The starting design was an 81-residue helical minibinder that lay with its second helix across a largely helical patch of the target, an amniote 28S rRNA (cytosine-C(5))-methyltransferase. Nothing was tested at the bench: all structures and effects on binding are a model's predictions.

Target: MKVRHKVSRNEDLLAPEKAVSTAASQVPRYVRVNILKTCVDDVIEFFKRQGYAYLGKAASVEELKALSGKKFLLDLHLPELLVFPSQTDLHDNLLYTSGHIILQDKASCLPAFLLGPVAGSHVIDACAAPGNKTSHLAAILKNKGQIFAFDVDPKRVATMNTLLTRAGVTGCQLVQQDFLTVDPGDRKYSRVTHILLDPSCSGSGMVTRGPGEEAAPSAERLQALAGFQRRVLSHALSFPALQRLVYSTCSLHQEENEDVVQAVLQEWGSAFRLVTAFPSWPCRGLAAFSGAESCLRASPAETLTHGFFVAVLERCREGAAAPSSLPAAAKENPQPGEGTEPGAAPKKRKKKKQRVKE

Starting binder: MSEEIEEAVEEIEKSGASEKAKRLLRMYVELLRALQKMGKDDFWKKIVEKGGIKNPEKALERYIRFIEELIREIQEELKKR

In silico complex, binder last:
Amino acid sequence: MKVRHKVSRNEDLLAPEKAVSTAASQVPRYVRVNILKTCVDDVIEFFKRQGYAYLGKAASVEELKALSGKKFLLDLHLPELLVFPSQTDLHDNLLYTSGHIILQDKASCLPAFLLGPVAGSHVIDACAAPGNKTSHLAAILKNKGQIFAFDVDPKRVATMNTLLTRAGVTGCQLVQQDFLTVDPGDRKYSRVTHILLDPSCSGSGMVTRGPGEEAAPSAERLQALAGFQRRVLSHALSFPALQRLVYSTCSLHQEENEDVVQAVLQEWGSAFRLVTAFPSWPCRGLAAFSGAESCLRASPAETLTHGFFVAVLERCREGAAAPSSLPAAAKENPQPGEGTEPGAAPKKRKKKKQRVKE
Amino acid sequence: MSEEIEEAVEEIEKSGASEKAKRLLRMYVELLRALQKMGKDDFWKKIVEKGGIKNPEKALERYIRFIEELIREIQEELKKR
């Protein structure tokens, strides 16, 4: 399986189009249980009564890869995520149409899970459409608190409203607005402590993307995307009450991932530090700078997901040391579970990513 | 949903059946009612069709049978007491 980023195998041995198609067929069908409407045990019983065999919690990625037939597992990393064989079609299942389950890739579940706001928090989802990460945040919050969900495109906002209604989300304000134009000093956002930032990107990690789209975006295109991503991340960090932010992309390119994080930390490193995202997760950020291993990456070949990147940033304590040092591992929070409980799966962002929804 | 199913659901709710059995029955009833609503509402009918349910009436019949089967199982468990 050739993935453009860390494939250490000789690329001469694998055709890109064939590798991408093979990766898409190998990614399991991930199902997030919507705990606003139901619980994991009840969904498990529902599927068992439909003739599925529940095999328990997965012990390894190999077990997920071997899954076939009318069988399913609980994911080894995310507690409310069920895993079905890759060819399972659940779109005709009433649990899906009623919003009791969300068809969302495991990697797309990481941002809300790792952000982990507690009930009652005020949270921004800065590039929210189509809304699966937004609904995941609402589930983590148990509909208590406030979510401000932004997207500029009126069609994507309408789609997001439909998705959130189906999922039973309340306490979410949908705002048709470019997040870059949102005033961090506005009193409306004075209590925002958590931001999920999944901005527009190349989409190069999406396994359902056509072969022509993963053919090398131009250096100019990558620089433009990275420039935008740096601006949005810096803007998010300027919110006065912000304590914790997750930056994620479905890009394989270092320019949109580690380089963006490094560049922003040069400006913001006195106020925010990089935290080790999900320490037990096997795939880490590329060695672009000291501390990049605190970021995580996901891929079809290694984690059985879409290609994905996550970085977690936290506000430094008052009186932090001299500004502008790039963070090392010191002082980073040790585990993603500190502020997170329920799982998440990846969903297409409608924030210009044109993310393929599952 | 038929009057017989509604009566049986009410009887089971008042019974000594396990809370897990009652939750599962409530979930099936909730899903059935959602499907009935989706079959009558043009907006939700399009959402059901986009989600892959091509014939809501056949889906409704299938879920009614599942509810009936669950009711029978719970009633049989109650008889064993």
């Amino acid at each position: 399986m050739k993935v453009r980023h860390k494939v250490s195998r000789n690329e001469d041995l694998l055709a890109p189009e064939k590798a991408v198609s093979t990766a898409a067929s190998q990614v399991p069908r991930y199902v997030r249980v919507n705990i606003l409407k139901t619980c994991v045990d009840d969904v498990i019983e529902f599927f068992k009564r439909q003739g599925y065999a529940y095999l328990g919690k997965a012990a390894s990625v190999e077990e997920l890869k071997a899954l076939s037939g009318k069988k399913f597992l609980l994911d080894l990393h995310l507690p409310e995520l069920l895993v079905f064989p890759s060819q399972t079609d659940l779109h005709d299942n009433l649990l899906y149409t009623s919003g009791h389950i969300i068809l969302q890739d495991k990697a797309s579940c990481l941002p809300a899970f790792l952000l982990g706001p507690v009930a009652g928090s005020h949270v921004i989802d800065a590039c929210a459409a189509p809304g699966n990460k937004t609904s995941h945040l609402a589930a983590i919050l148990k509909n208590k608190g406030q979510i401000f969900a932004f997207d500029v495109d009126p069609k994507r906002v309408a789609t997001m409203n439909t998705l959130l209604t189906r999922a039973g989300v309340t306490g979410c304000q949908l705002v048709q607005q470019d997040f870059l134009t949102v005033d961090p000093g506005d009193r409306k956002y004075s209590r925002v402590t958590h931001i999920l930032l999944d901005p527009s990107c190349s989409g190069s990690g999406m396994v359902t993307r056509g072969p022509g789209e993963e053919a090398a975006p131009s250096a100019e295109r990558l620089q433009a995307l990275a420039g935008f991503q740096r601006r949005v991340l810096s803007h998010a960090l300027s919110f006065p009450a912000l304590q914790r932010l997750v930056y994620s992309t479905c890009s394989l390119h270092q320019e949109e991932n580690e380089d963006v994080v490094q560049a922003v930390l040069q400006e913001w490193g006195s106020a925010f530090r990089l935290v080790t995202a999900f320490p037990s997760w096997p795939c880490r950020g590329l060695a672009a700078f000291s501390g990049a291993e605190s970021c995580l990456r996901a891929s079809p070949a290694e984690t059985l997901t879409h290609g994905f990147f996550v970085a977690v940033l936290e506000r430094c304590r008052e009186g932090a040391a001299a500004p502008s040092s790039l963070p090392a591992a010191a002082k980073e929070n040790p585990q993603p579970g500190e502020g997170t409980e329920p799982g998440a799966a990846p969903k297409k962002r409608k924030k210009k990513k044109q993310r393929v929804k599952e | 949903m038929s009057e017989e199913i509604e009566e049986a659901v009410e009887e089971i709710e008042k019974s000594g059946a396990s809370e897990k059995a009652k939750r599962l029955l409530r979930m099936y009833v909730e899903l059935l009612r959602a499907l009935q609503k989706m079959g009558k509402d043009d907006f939700w009918k399009k959402i059901v069709e986009k989600g892959g349910i091509k014939n809501p009436e056949k889906a409704l019949e299938r879920y009614i049978r599942f509810i009936e089967e669950l009711i029978r199982e719970i009633q049989e468990e109650l008889k064993k007491r």

From that helix, Met27, Tyr28, Leu31 and Leu35 covered a hydrophobic surface formed by the target's Phe46, Leu94 and Leu95, while Lys20 and Arg23 made salt bridges to its Glu45 and Asp42. The following loop reached the target's Asp92, Thr97, Thr162 and Arg166. From the third helix, Tyr63 met the target's Phe46 and Leu94, and Glu73 paired with its Arg49.

The first mutant combined tyrosine 28 to glutamine, leucine 32 to phenylalanine and leucine 70 to glutamate, and was predicted to bind worse. Tyr28 had rested on the target's Phe46, while Leu32 and Leu70 only grazed its Leu94 and Arg49. The mutant could not be placed reliably, and no single change could be blamed.

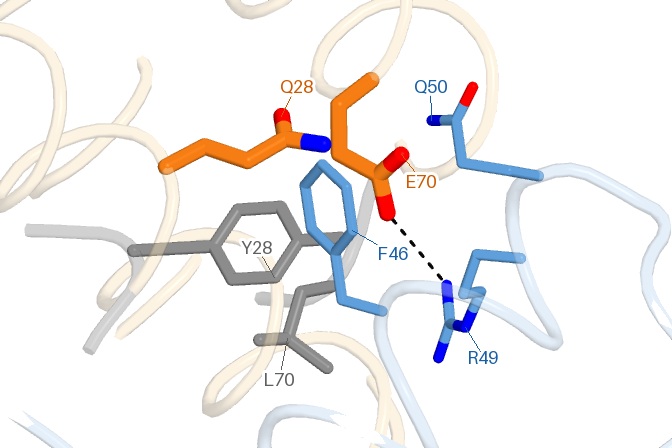
Tyrosine 28 to glutamine and leucine 70 to glutamate near Phe46, Arg49 and Gln50, with old side chains gray, new ones orange and target residues blue. Here and below, any dashes link polar atoms that lie close in one sampled model; only those that persist from model to model count as bonds in the text.

Changing alanine 34 to phenylalanine, in the second helix, was predicted to stabilize the complex. Alanine had made no lasting contact, whereas the ring reached the target's Leu94, Thr97 and Ser98, probably burying surface that a methyl group left open. This mutant became the current lead.

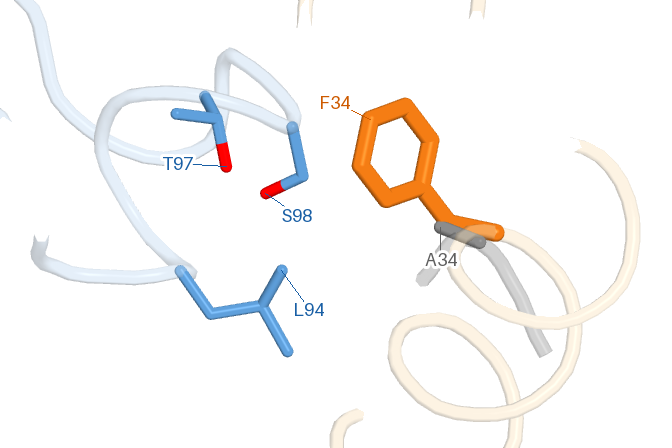
Alanine 34 to phenylalanine, with the target's Leu94, Thr97 and Ser98.

Glutamate 3 to serine left predicted binding essentially unchanged and was not kept. Neither side chain at this first-helix position engaged the target. Elsewhere, a hydrogen bond from the binder's Glu30 to the target's His100 disappeared at no evident cost.

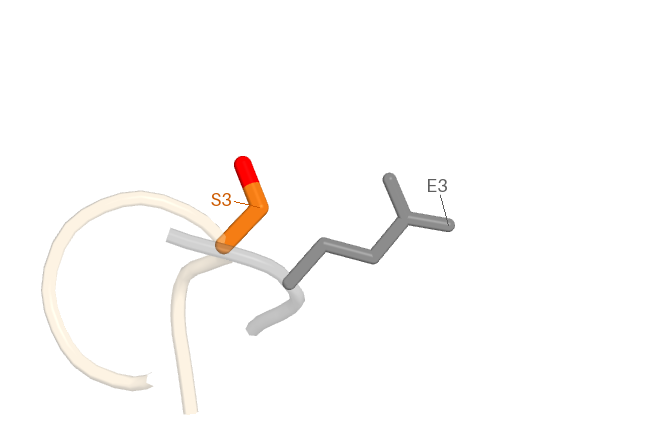
Glutamate 3 to serine, with no target residue close enough to draw.

With arginine 23 changed to tyrosine, the binder was predicted to bind worse. Arginine had lain against the target's Asp42 and paired with its charge, which a neutral ring cannot do. The binder adopted a different pose, with Tyr23 against the target's Leu286 and Arg297.

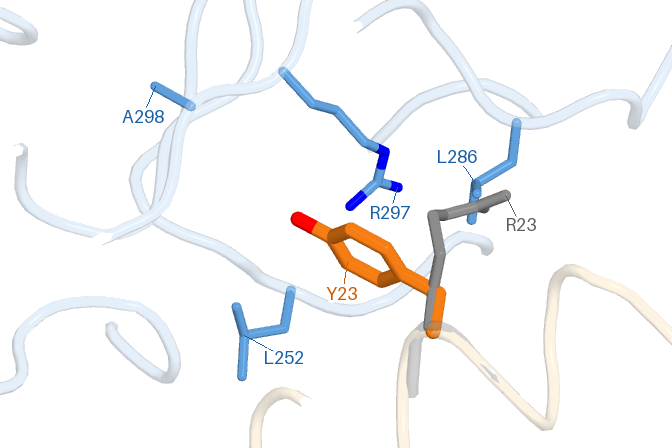
Arginine 23 to tyrosine, superposed near the target's Leu252, Leu286, Arg297 and Ala298.

Leucine 31 to isoleucine was predicted to destabilize the complex. Leucine had sat among the target's Phe46, Leu94, Leu95 and His100; isoleucine touched only Phe46 and Ser98, and the binder's Phe34 lost Leu94. The two residues are the same size, so branching nearer the backbone probably spoiled the fit.

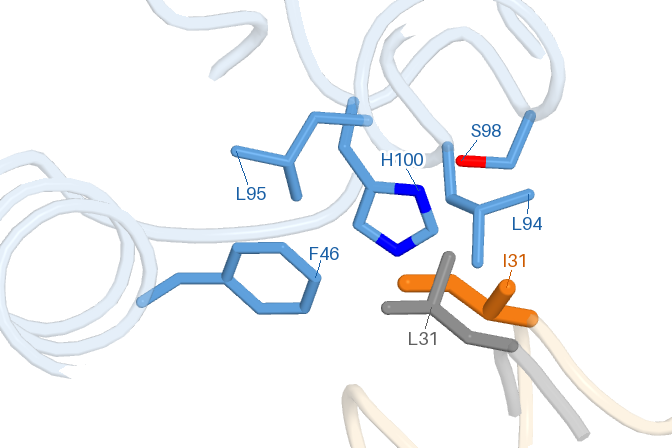
Leucine 31 to isoleucine among the target's Phe46, Leu94, Leu95, Ser98 and His100.

Another mutant carried tyrosine 28 to lysine, isoleucine 47 to tyrosine and tyrosine 63 to arginine. It was predicted to bind far worse, and no dependable pose emerged. Tyr28 had contacted the target's Phe46 and Arg49, Tyr63 its Phe46 and Leu94, and Ile47, in the loop, its Arg166. Two positive charges at a hydrophobic surface were a plausible cause, though the changes were not separated.

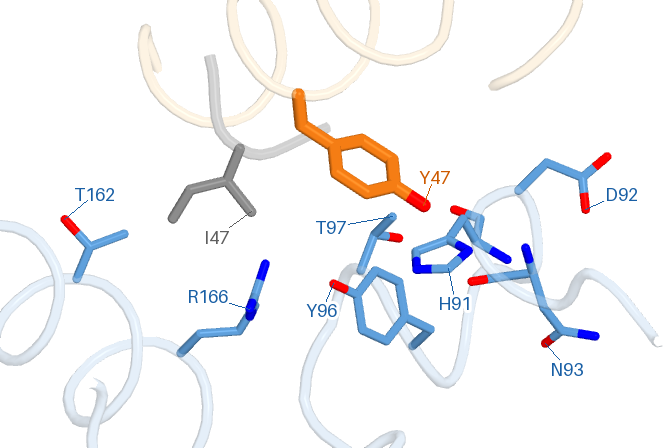
Isoleucine 47 to tyrosine, overlaid on the lead's pose near the target's Asp92, Thr97, Thr162 and Arg166.

Arginine 23 to methionine was predicted to destabilize the complex severely, leaving the binder's position uncertain. Methionine is long and flexible like arginine but cannot form the salt bridge to the target's Asp42. Together with the tyrosine mutant, this suggested that the charge mattered here.

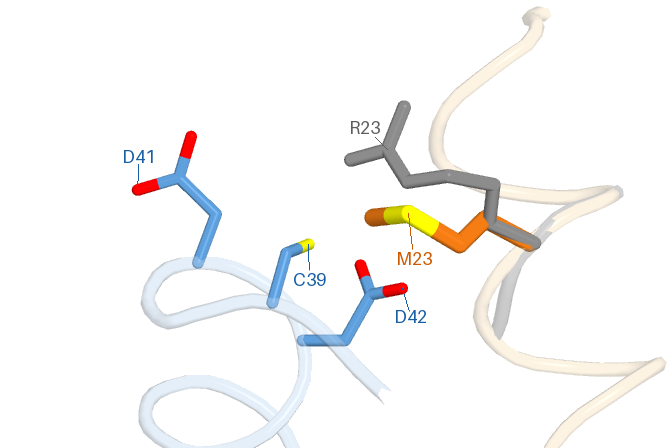
Arginine 23 to methionine, overlaid on the lead's pose beside the target's Cys39, Asp41 and Asp42.

When tyrosine 63 was changed to leucine, the mutant was predicted to bind better and became the current lead. This third-helix residue kept its contact with the target's Leu94 but gave up Phe46. The binder's Arg23 gained the target's Cys39, and Glu30 lost its hydrogen bond to His100. The smaller side chain may have let the helices settle more comfortably, but the contacts offered no clear explanation.

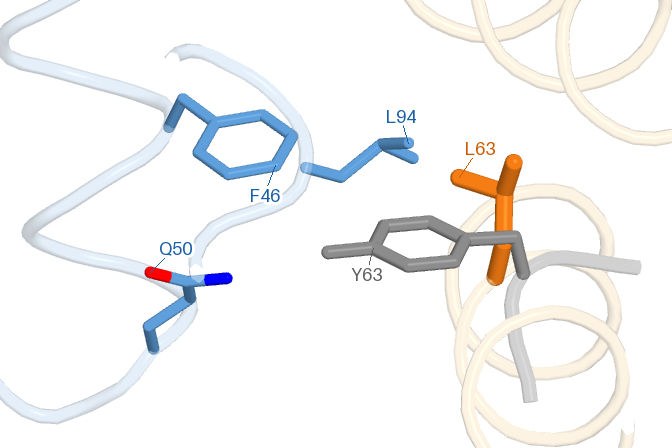
Tyrosine 63 to leucine near the target's Phe46, Gln50 and Leu94.

Methionine 27 to leucine was predicted to stabilize the complex and was carried forward. Leucine retained methionine's contacts with the target's Asp42, Phe46 and His100 and added Leu95, so its compact, branched shape seemed to fit better. The binder's Lys20 regained its salt bridge to Glu45 and Tyr28 met Arg49 again, although Trp44 left the target's Thr165.

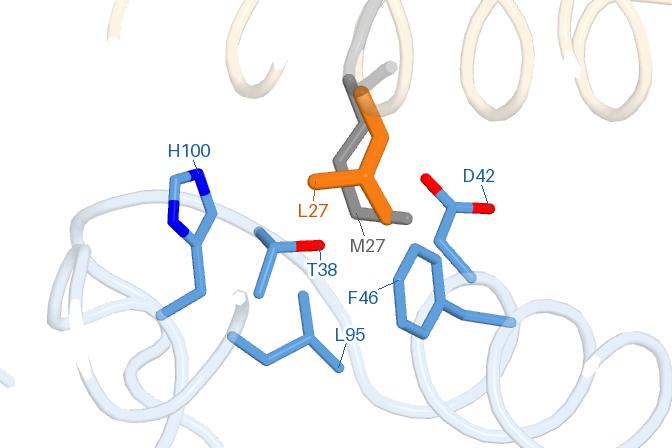
Methionine 27 to leucine among the target's Thr38, Asp42, Phe46, Leu95 and His100.

Lysine 50 to methionine, isoleucine 53 to arginine and glutamate 73 to arginine were made together, and the mutant was predicted to bind much worse. In the loop, Met50 reached the target's Leu94 where lysine had held no contact, and position 53 traded packing on Thr97 for a salt bridge to Asp92. Reversing the charge at 73 removed the pairing with the target's Arg49, which Tyr28 also lost. Repulsion from Arg49 may have contributed, but was not tested alone.

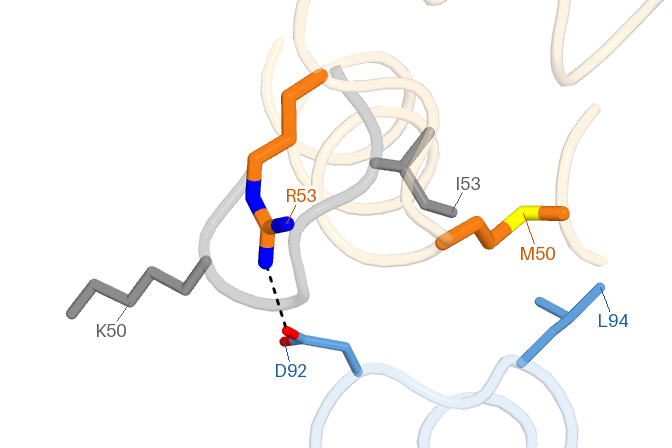
Isoleucine 53 to arginine and lysine 50 to methionine, superposed beside the target's Asp92 and Leu94.

A mutant with leucine 27 to phenylalanine, isoleucine 53 to glutamate and glutamate 73 to aspartate was predicted to destabilize the complex greatly. It had no trustworthy pose. Leu27 had nestled among the target's Asp42, Phe46, Leu95 and His100, Ile53 had touched Thr97, and Glu73 had paired with Arg49. A ring might have crowded position 27, though either other change could share responsibility.

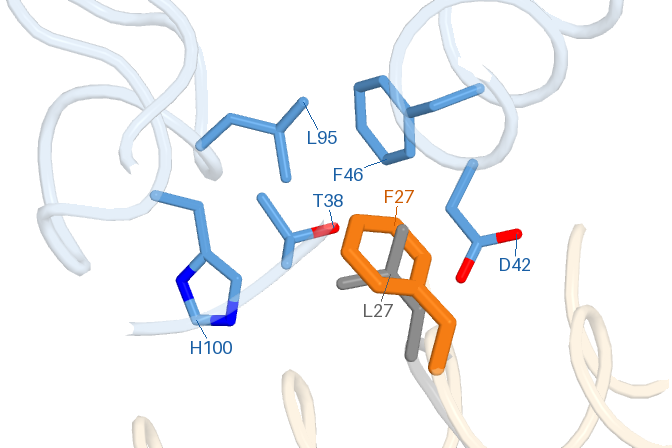
Leucine 27 to phenylalanine among the target's Thr38, Asp42, Phe46, Leu95 and His100.

Tyrosine 28 to phenylalanine was predicted to bind far worse, with no convincing placement on the target. Tyrosine had lain against the target's Phe46 and Arg49, and only its hydroxyl was removed. That group had shown no hydrogen bond to the target, so the contacts did not explain so large a loss.

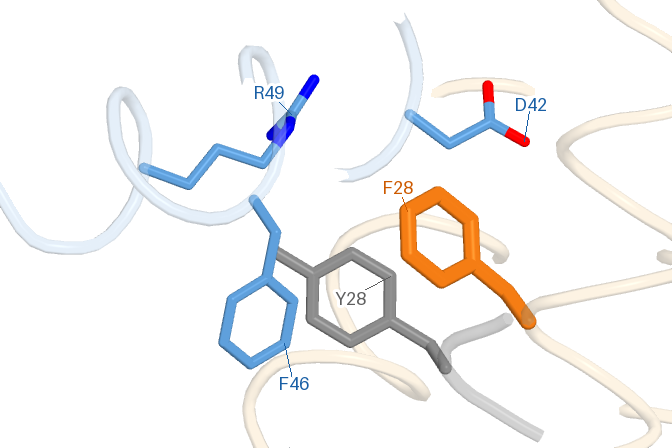
Tyrosine 28 to phenylalanine, overlaid on the lead's pose near the target's Asp42, Phe46 and Arg49.

In the loop, glycine 51 to alanine was predicted to destabilize the complex. Glycine had only brushed the target's His91, whereas alanine pressed against Tyr96 and Thr97, and the binder's Leu63 picked up Leu94. The added contacts did not account for the result; perhaps the loop needed backbone angles that glycine adopts more easily.

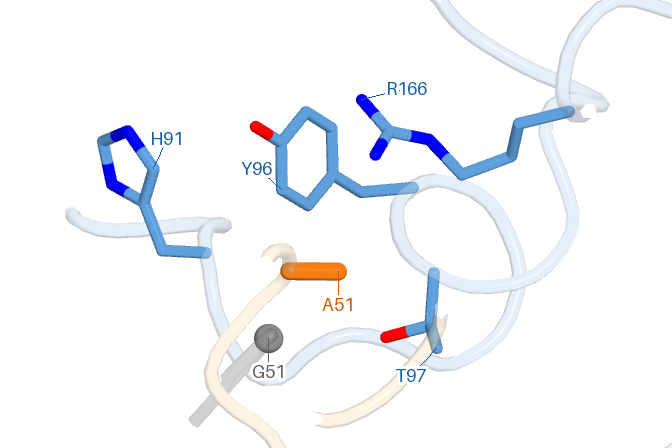
Glycine 51 to alanine near the target's His91, Tyr96, Thr97 and Arg166.

Changing leucine 24 to proline gave a mutant predicted to bind much worse. Leucine's contact with the target's Glu45 vanished, the pose shifted, and the binder's Lys20 lost Glu45 too. Proline lacks the backbone amide hydrogen that a helix relies on, so it probably distorted the second helix.

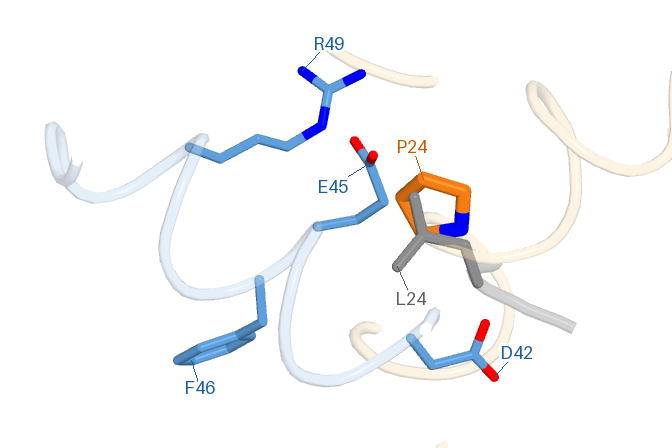
Leucine 24 to proline, with the target's Asp42, Glu45, Phe46 and Arg49.

Lysine 20 to proline was predicted to destabilize the complex sharply, and the binder found no reliable position. Lysine had packed against the target's Glu45 and formed a salt bridge with it. Proline removed that charge and constrained the backbone early in the second helix, and either could have mattered.

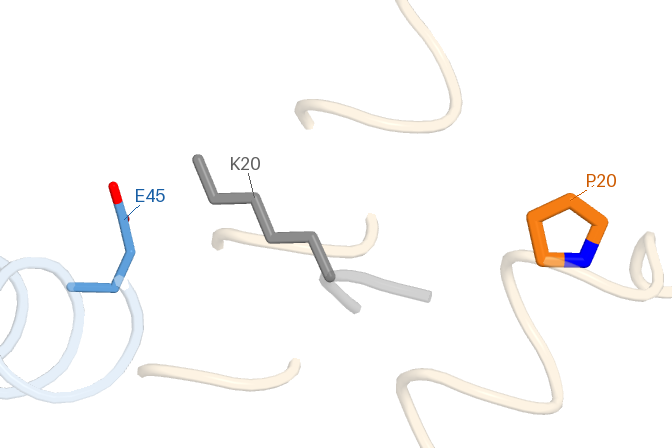
Lysine 20 to proline, overlaid on the lead's pose beside the target's Glu45.

With glutamate 30 changed to lysine, the mutant was predicted to bind worse. In the current lead, glutamate hydrogen-bonded to the target's His100; lysine merely skimmed His100 and Lys37, although the binder's Leu24 gained Phe46. Since that bond had lapsed harmlessly before, a positive charge near the target's Lys37 was perhaps the greater problem.

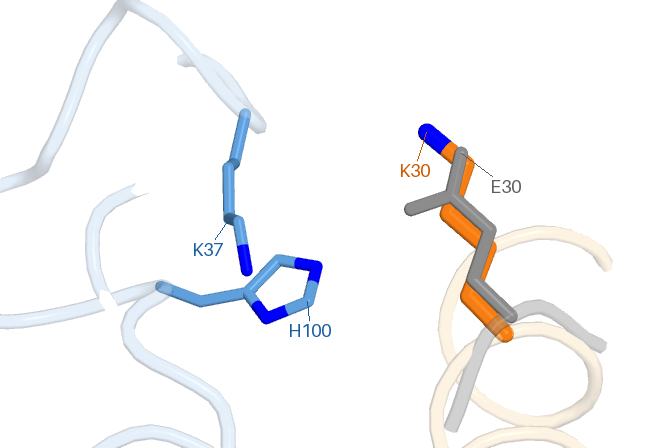
Glutamate 30 to lysine near the target's Lys37 and His100.

Tryptophan 44 to serine, lysine 50 to phenylalanine and glutamate 73 to aspartate together were predicted to bind better, and all were kept. Position 44 let go of the target's Arg166, and the shorter acid at 73 no longer paired with Arg49. Where lysine had made no stable contact, Phe50 lay against the target's Phe46, Gln50 and Leu94. The pose shifted: the binder's Leu31 gained His100, Ile47 gained Asp92 and Val48 gained Leu94, while Lys20 lost Glu45 and Leu27 lost Phe46. Added hydrophobic burial may have outweighed the lost salt bridges, but no change could be credited individually.

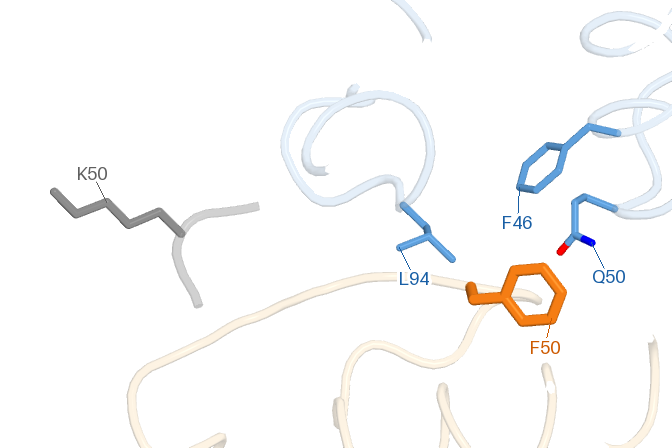
Lysine 50 to phenylalanine, superposed beside the target's Phe46, Gln50 and Leu94.

That mutant was the best design overall, predicted to bind far better than the start through a confidently modelled interface. It carried Leu27, Phe34, Ser44, Phe50, Leu63 and Asp73. In its loop, Glu49 made backbone hydrogen bonds with the target's Asp92 and Leu94, and Lys54 paired with Asp92.

Final binder: MSEEIEEAVEEIEKSGASEKAKRLLRLYVELLRFLQKMGKDDFSKKIVEFGGIKNPEKALERLIRFIEELIRDIQEELKKR

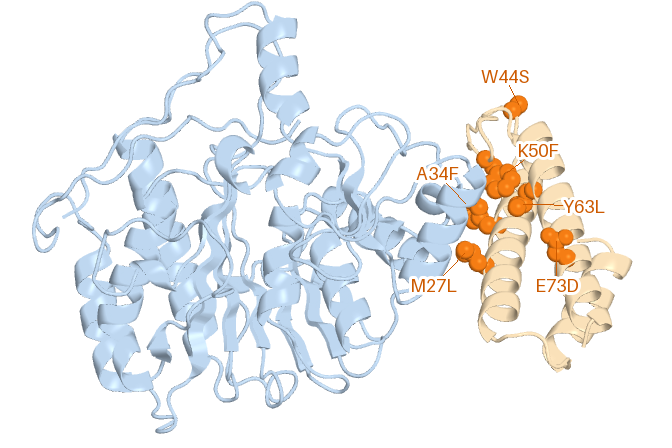
The final complex, with the target pale blue, the binder pale orange and side chains that differ from the start as orange spheres.

For this target, the predictions favored well-fitted hydrophobic cover over Phe46, Leu94 and Leu95. On the binder's second helix, that meant leucine at 27 and 31, tyrosine at 28 and phenylalanine at 34. Leucine was preferred to tyrosine at 63, and phenylalanine at 50 was favored as part of a combination. Around this patch, they favored arginine at 23 for the target's Asp42, glutamate at 30 near its His100, and glycine at 51 in the loop. The salt bridges to the target's Glu45 and Arg49 appeared dispensable once the pose shifted. The predictions argued against proline at 20 or 24, neutral replacements for Arg23, lysine at 30, and even the conservative-looking isoleucine at 31 or phenylalanine at 28.